Reading a nanobody interface with NADP oxidoreductase

The target, a bacterial NADP oxidoreductase: MVTTIGILGAGRVGSAIARTALASGYAVHIAGSGPAEDIQLIVDIVTPGAVAMTAAEVAATSDLVVLAVPMHKFRSVDPTTLAGRLVLDTMNYWQPIDGQLDEFAGDPRGSSEVVAEYFAGARLVKTLNHIGYHDLETDARPAGAADRHALAIAGDADAASVVAEVIERFGFDAVYAGPLEAGVAFEPGSPVFGGRHTAAELTAELELAAQETEAA

The starting binder, a nanobody: QVQLQESGGGLVQAGSSLRLACAATGSTDLINSMGWYRQAPGKQRGMVAIIYGRGGIRYADSVKGRFTISRDNAKNTVYLQMNSLKPEDTATYYCHARVSRLEDGAFDFDDYWGQGTQVTVSS

Computed backbone of the complex, before any changes:
């Protein structure tokens, strides 16, 4: 059961997730790239109630660790601190911002599969990468709402089930897309990316993506 | 900022074909999708066809098998080939682009619309 959410990355994505988690009743730990004091003022203003920590402290004290750094910086996160941890990958590869990175641009796999190799000791789950950071805070709806938006989750089924409870508590329906390889279905440029789908609509889109993979 | 310029509308008889074009200019590197919507008088604007950056294509049920969307990436231009036109297809057709706006790796979307091109199908 997740009660404390740790966030690596105090930028716009990390802060939006922190605020959403706080509003959902989670304890929140948050880190930038350096010591806690480097971000203390910003954390106190932007995410009141979150606790600024180092990345190592976040990893050691959180039930779920969220990767919310720019993709070109993902290797700056020490993979040994995430060993054995449940890790949520929210990152996207954006070539205009991240530059030409052969490990993403030259690899036919989804970006989370590449990230998972670097964090081989972690239980990596992909979600939240396909919702805009403003929409995360404005689109939440209570369970049972007819217009409730859905978010896709890819990863090992047991790990994804734990993360699904977090997504539901954030105010979205969770739709399991399959193993981590299924995460390619909700990367930038896909029909799912940035979509405002109900669970039924999202399920239909994920089924189409799976059919396209089997036909290849 | 993205600007969309439609062309190719007109008045045709039922059973005829038309080809619409939409050229995107400006900051086109982060276009997530482009597509066509239509609006008949007194109706809400509805999706006709969308093509996504990774190549996915979606059609409204009412146009499947008759309309084809395609893209020329070199020109940032999307085409809608409309075959077997029916009077029910009469509408103003709007090009739409959904563009990711990035701030320090975080994204939102901006939606851009063309001014519209009229398609009228007489019986």
């Amino acid at each position: 059961m997740v009660t404390t959410i740790g966030i690596l990355g105090a930028g716009r994505v990390g802060s939006a997730i922190a605020r959403t988690a706080l509003a959902s009743g989670y304890a929140v730990h948050i880190a930038g790239s350096g010591p806690a004091e480097d971000i203390q003022l910003i954390v106190d203003i932007v995410t009141p109630g979150a606790v600024a920590m180092t990345a190592a402290e976040v990893a050691a004290t959180s039930d779920l660790v969220v990767l919310a750094v720019p993709m070109h910086k993902f290797r700056s996160v020490d993979p040994t601190t995430l060993a054995g941890r449940l890790v949520l990958d929210t990152m996207n590869y954006w070539q205009p911002i991240d530059g030409q990175l052969d490990e993403f641009a030259g690899d036919p796999r989804g970006s989370s599969e590449v990230v998972a190799e670097y964090f081989a000791g972690a239980r990596l789950v992909k979600t939240l990468n396909h919702i805009g950071y403003h929409d995360l805070e404005t689109d939440a709806r209570p369970a049972g709402a007819a217009d409730r938006h859905a978010l896709a989750i890819a990863g090992d089924a047991d790990a994804a089930s734990v993360v699904a409870e977090v997504i539901e508590r954030f105010g979205f329906d969770a739709v399991y897309a399959g193993p981590l390889e299924a995460g390619v279905a909700f990367e930038p440029g896909s029909p799912v990316f940035g979509g405002r789908h109900t669970a039924a609509e999202l399920t239909a889109e994920l089924e189409l993506a799976a059919q396209e993979t089997e036909a290849a | 900022q993205v600007q969309l310029q439609e062309s190719g509308g007109g008045l045709v008889q039922a059973g005829s074909s038309l080809r619409l074009a939409c050229a995107a200019t400006g900051s086109t590197d982060l276009i997530n999708s482009m597509g066509w919507y239509r609006q008949a008088p007194g109706k809400q604007r509805g999706m006709v066809a969308i093509i996504y950056g990774r190549g996915g294509i979606r059609y409204a049920d009412s146009v499947k098998g008759r309309f084809t969307i395609s893209r020329d990436n070199a020109k940032n231009t999307v085409y809608l080939q409309m075959n077997s036109l029916k009077p029910e297809d009469t509408a103003t057709y709007y090009c739409h682009a959904r563009v990711s706006r990035l701030e320090d790796g975080a994204f939102d979307f901006d939606d851009y619309w063309g001014q519209g091109t009229q398609v009228t199908v007489s019986s």

The site includes the target's helical Arg12 and Tyr133, a patch around Trp94, and loops spanning Asn129 to Gly132 and Glu187 to Gly194. Numbering runs sequentially along each chain, without an antibody scheme. Every structure and outcome here is a computer prediction, not a laboratory measurement. Each round makes substitutions in the parent, the best binder so far.

1. Q: Binder Ala106, in CDR3, rests against target Arg12 and Tyr133. How would Ala106Asn change engagement? A: It weakens predicted engagement. Asn hydrogen-bonds to the backbone of target Arg12 and Val13, but binder Glu103 loses its hydrogen bond to target Tyr133. A polar amide may suit this spot less than a nonpolar group.

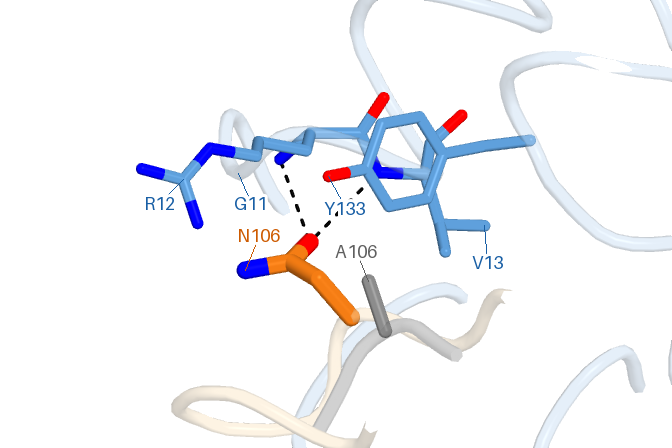
Ala106Asn near target Arg12, Val13 and Tyr133, with the old side chain gray, the new one orange and target residues blue. These views use one predicted model apiece and draw its polar contacts as dashes; the text goes by what most predictions agree on, which may be fewer bonds.

2. Q: Binder Ser100, in CDR3, touches target Trp94. Were it to carry Ser100Ile, how would the binder fare? A: Likely better, and this becomes the parent. Ile keeps that contact and also reaches target Phe193, plausibly burying greasy surface between the aromatic rings.

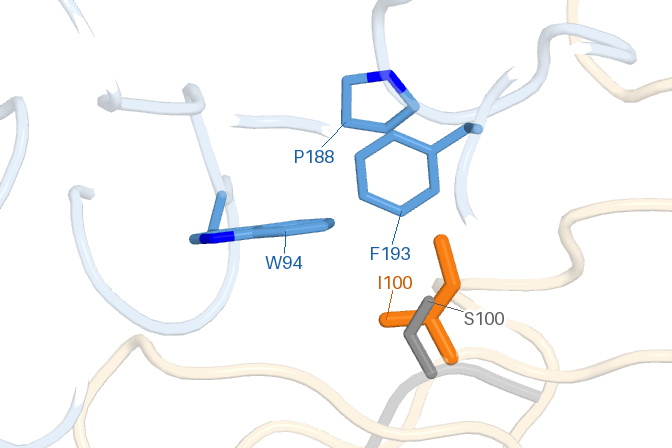
Ser100Ile with target Trp94, Pro188 and Phe193.

3. Q: Binder Arg54, in CDR2, forms a salt bridge with target Glu187, while binder Phe107, in CDR3, nestles among target Trp94, His130 to Gly132, and Phe193. Does Arg54Tyr+Phe107Gly hold on as well? A: No, its modelled hold is far weaker. Tyr cannot make the salt bridge, and Gly leaves the ring's space nearly empty. Both losses could contribute.

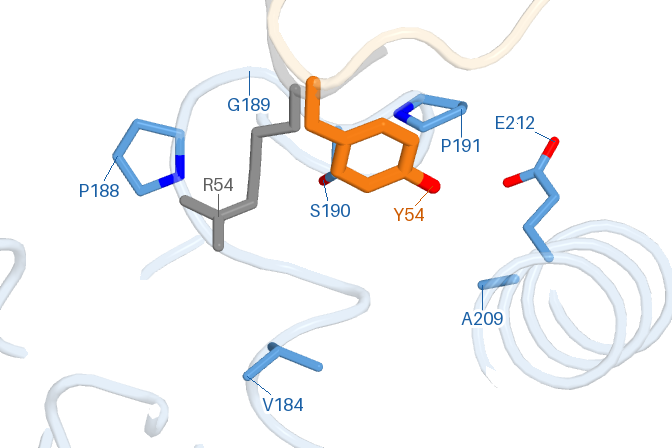
Arg54Tyr near target Pro188, Gly189 and Ser190.

4. Q: Binder Ile57, in CDR2, grazes target Glu212, and binder Phe107 fills its pocket. Does Ile57Val+Phe107Leu disrupt association? A: Yes, severely, in the prediction. Val makes no lasting contact, and Leu loses target Trp94 and Ile131, though it gains a backbone hydrogen bond with target Tyr133. Since Ile57 touched so little, losing the ring is the likelier cause.

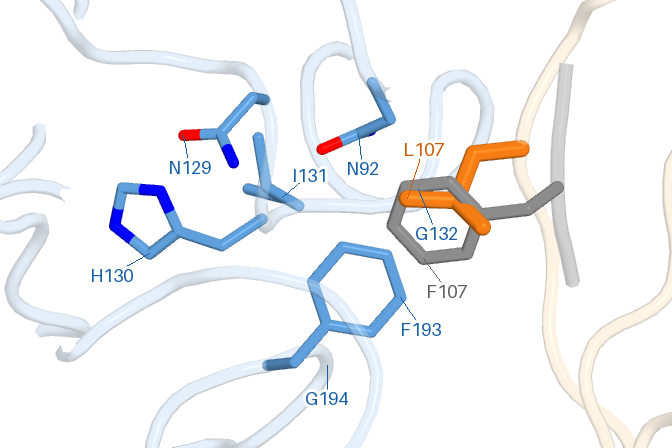
Phe107Leu with target His130, Ile131, Gly132 and Phe193.

5. Q: Binder Leu30, in CDR1, lies against target Trp94 and Pro96, while binder Ile57 skims target Glu212. Does Leu30Asp+Ile57Arg help, hurt or do neither? A: It hurts predicted binding. Asp only brushes Pro96, and Arg finds no salt bridge with Glu212. A charge probably suits the nonpolar patch poorly, though neither substitution is tested alone.

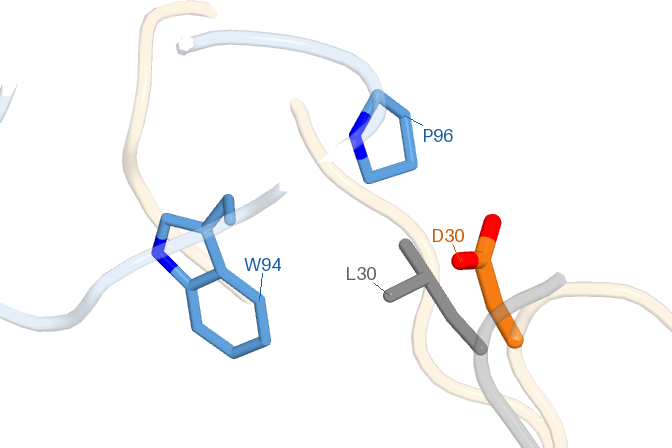
Leu30Asp beside target Trp94 and Pro96.

6. Q: Binder Ala106 meets target Arg12 and Tyr133, and binder Phe107 sits between target Trp94 and Phe193. How would Ala106Ile+Phe107Tyr change engagement? A: Computed engagement weakens. Ile keeps Ala's partners. Tyr hydrogen-bonds to the backbone of target Asn129, Ile131 and Gly132 but loses its packing with target His130. Burying a hydroxyl may cost more than those bonds repay, although this pair cannot settle that.

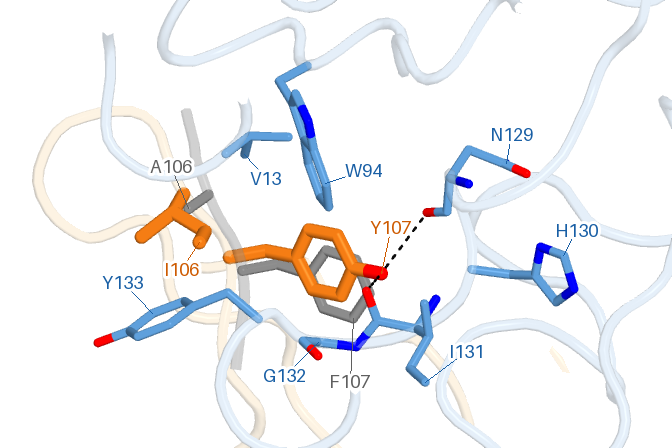
Ala106Ile+Phe107Tyr with target Trp94 and Asn129 to Tyr133.

7. Q: Binder Tyr52, in CDR2, covers target Ser190 and Pro191, and binder Phe107 occupies its pocket. How would Tyr52Asn+Phe107Leu fare against the parent? A: Likely far worse. Asn scarcely reaches Pro191, and Leu keeps only target Phe193. The binder shifts, losing hydrogen bonds to target Gly189 and the salt bridge to target Glu187. The rings may together help fix its orientation.

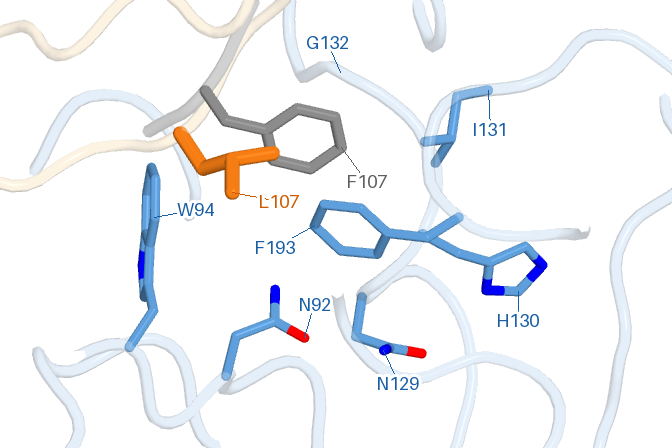
Phe107Leu near target Trp94, His130 and Phe193.

8. Q: Binder Ile100 bridges target Trp94 and Phe193. Does Ile100Val hold on as well? A: Yes, about as well in the model, and the parent stays. Val keeps Trp94 but lets go of Phe193. This suggests that nonpolar contact with Trp94 explains round 2 better than the extra reach does.

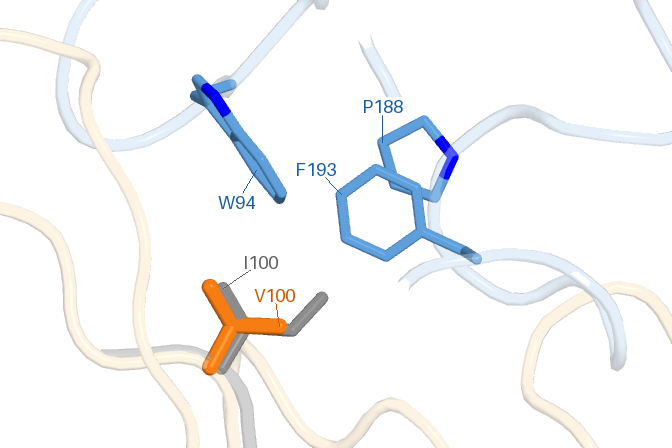
Ile100Val with target Trp94 and Phe193.

9. Q: Binder Arg54 pairs with target Glu187 and lies along target Pro188 to Ser190. Does Arg54Val disrupt association? A: Yes, predicted association suffers. Val retains the backbone hydrogen bond to target Gly189 but loses Glu187 and Pro188. Arginine's length and positive charge therefore seem useful here.

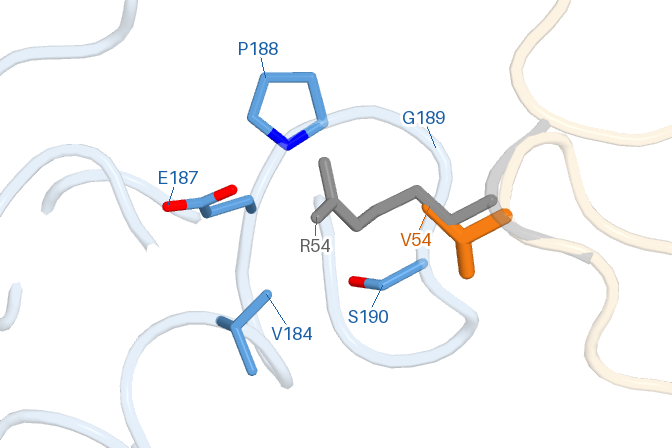
Arg54Val beside target Glu187 to Ser190.

10. Q: In CDR3, binder Glu103 touches target Arg12 and hydrogen-bonds to target Tyr133, while binder Asp104 forms a salt bridge with Arg12. How would you rate Glu103Pro+Asp104Glu? A: Neutral in the prediction, so it is not kept. Pro packs against both target residues, and Glu preserves the salt bridge. The new packing may offset the lost hydrogen bond.

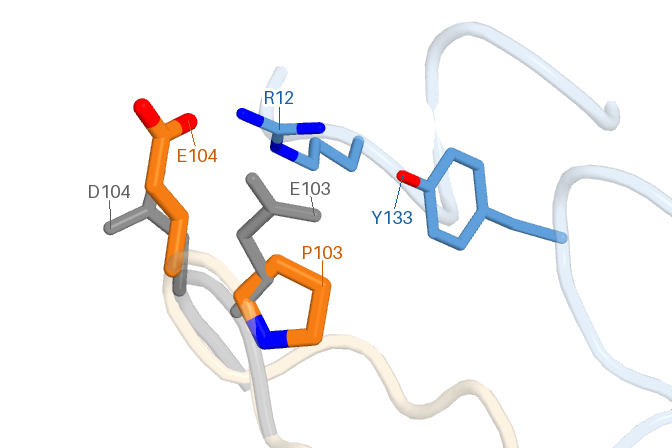
Glu103Pro+Asp104Glu with target Arg12 and Tyr133.

11. Q: Binder Ser33, in CDR1, has no regular partner, and binder Gly53, in CDR2, shares a backbone hydrogen bond with target Gly189. How would Ser33Glu+Gly53Ala change engagement? A: It strengthens predicted engagement, and both substitutions enter the parent. Their own contacts are unchanged and do not explain the gain. However, binder Asn32 and Arg98 add hydrogen bonds to the backbone of target Ser190 and Phe193, respectively. Either substitution might be steadying the binder's loops.

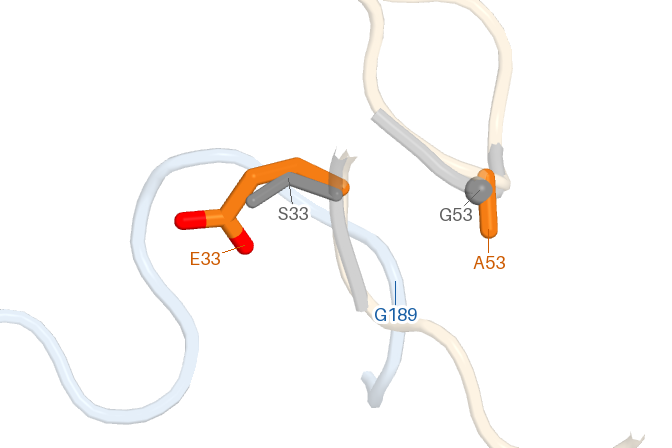
Ser33Glu+Gly53Ala with target Gly189.

12. Q: Binder Ala106 still leans on target Arg12 and Tyr133. How would Ala106Ile fare alone? A: Likely on par with the parent, which is retained. Ile keeps both partners, though binder Glu103 and Gly105 lose hydrogen bonds. Nonpolar bulk seems tolerated, pointing to Phe107Tyr as the cost in round 6, albeit on an earlier parent.

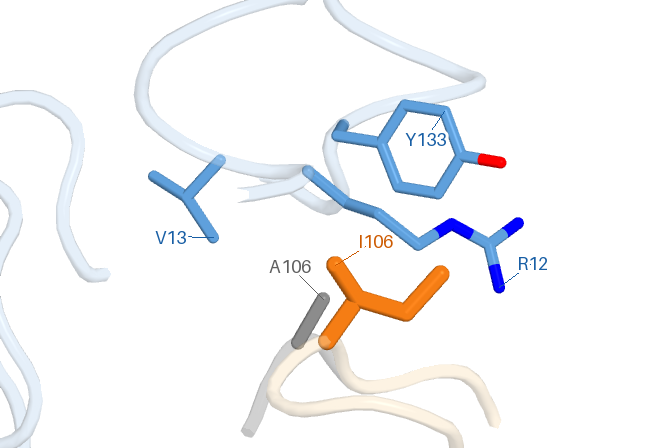
Ala106Ile near target Arg12, Val13 and Tyr133.

13. Q: Binder Tyr52 lies over target Ser190 and Pro191. Does Tyr52Val hold on as well? A: No, it is predicted to hold far less well. Val touches only Pro191, and binder Asn32 loses its bonds to target Gly189 and Ser190. The broad ring probably seats this loop in a way a small side chain cannot.

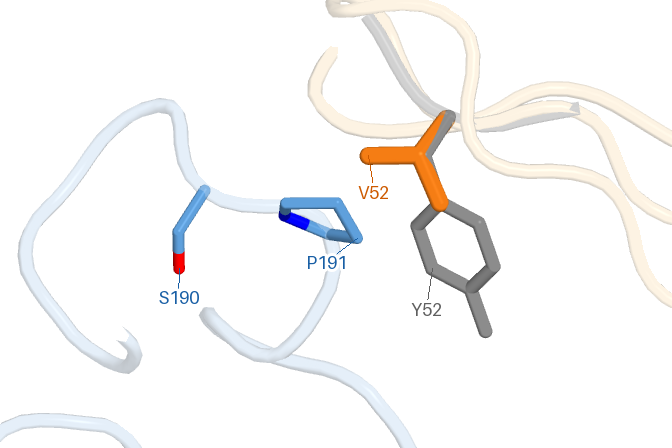
Tyr52Val with target Ser190 and Pro191, the old binder laid onto the new pose.

14. Q: Binder Asn32, in CDR1, hydrogen-bonds to the backbone of target Gly189 and Ser190, as binder Arg98, in CDR3, does to target Phe193 and Gly194. Does Asn32Thr+Arg98Leu disrupt association? A: Yes, modelled association drops sharply. All those bonds vanish, leaving faint contacts with target Gly189 and Arg196. Thr is probably too short, and Leu's side chain cannot hydrogen-bond, but their shares are unknown.

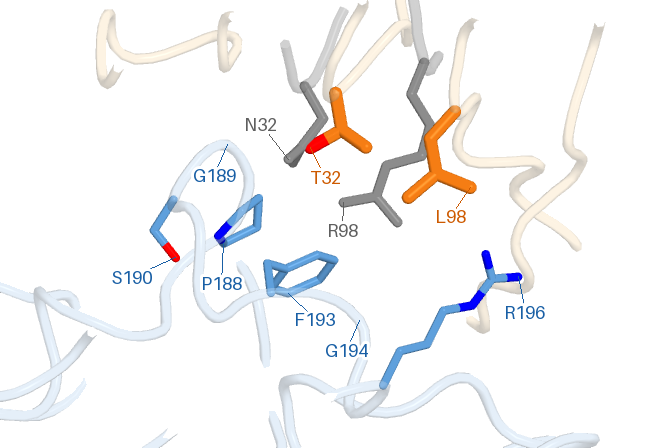
Asn32Thr+Arg98Leu with target Gly189, Ser190, Phe193, Gly194 and Arg196.

15. Q: Binder Leu30 contacts target Trp94 and Pro96, and binder Ala106 contacts target Arg12 and Tyr133. What is your rating for Leu30Ser+Ala106Asn? A: It hurts, by prediction. Ser gives up Leu's packing. Asn bonds to the backbone of target Val13, but binder Asp104 loses its salt bridge to Arg12. As in rounds 1 and 5, polar replacements seem ill suited, though either could be responsible.

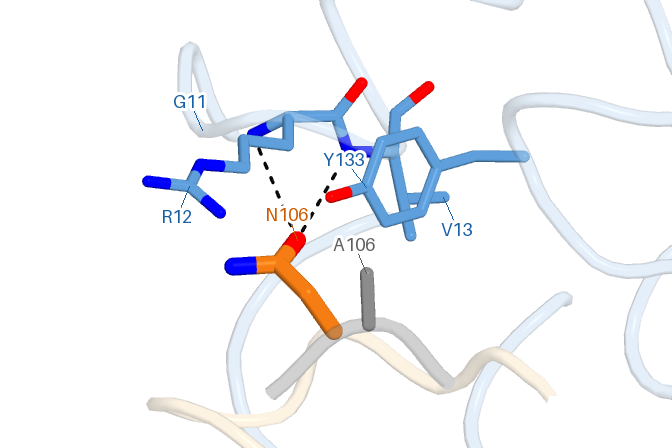
Ala106Asn with target Arg12, Val13 and Tyr133.

16. Q: Binder Asn32 grips the backbone of target Gly189 and Ser190. How would Asn32Ser alone change engagement? A: It greatly weakens predicted engagement. Ser hardly reaches Gly189, and binder Arg98, Glu103 and Asp104 also lose polar contacts. Being polar is apparently insufficient without the amide's reach and geometry.

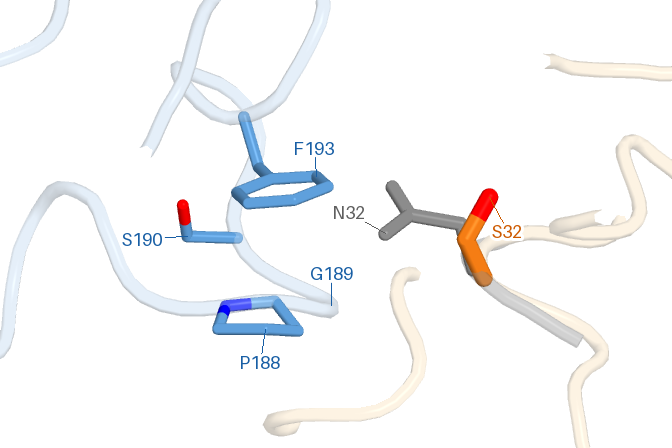
Asn32Ser near target Gly189, Ser190 and Phe193.

The best design comes from round 11 and carries Ser33Glu+Gly53Ala+Ser100Ile. It is predicted to bind far better than the start, with a confidently modelled interface.

Its sequence: QVQLQESGGGLVQAGSSLRLACAATGSTDLINEMGWYRQAPGKQRGMVAIIYARGGIRYADSVKGRFTISRDNAKNTVYLQMNSLKPEDTATYYCHARVIRLEDGAFDFDDYWGQGTQVTVSS

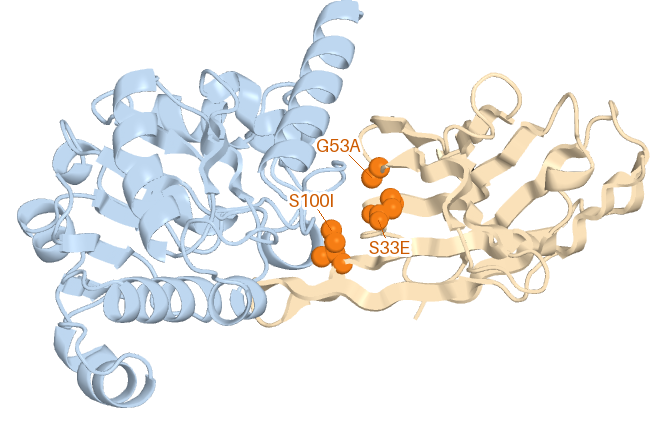
The final complex, with the target pale blue, the binder pale orange and side chains that differ from the start as orange spheres.

What does this target want? Along its Glu187 to Gly194 loop, the predictions favor binder Asn32 for backbone hydrogen bonds, the broad ring of Tyr52 over target Pro191, and Arg54 for target Glu187. Binder Arg98 also bonds to this loop, though it is never tested alone. Binder Glu33 and Ala53 are favored as a pair.

Around target Trp94, the predictions favor nonpolar binder side chains: Ile or Val at 100 and, judging from paired substitutions, Leu at 30 and Phe at 107. Near target Arg12 they are more permissive, accepting Ala or Ile at binder position 106, and Pro103 together with Glu104.

They argue against shrinking binder positions 32, 52 or 107, removing Arg54, and putting polar groups at 30 or 106. New hydrogen bonds alone are no assurance of better predicted binding.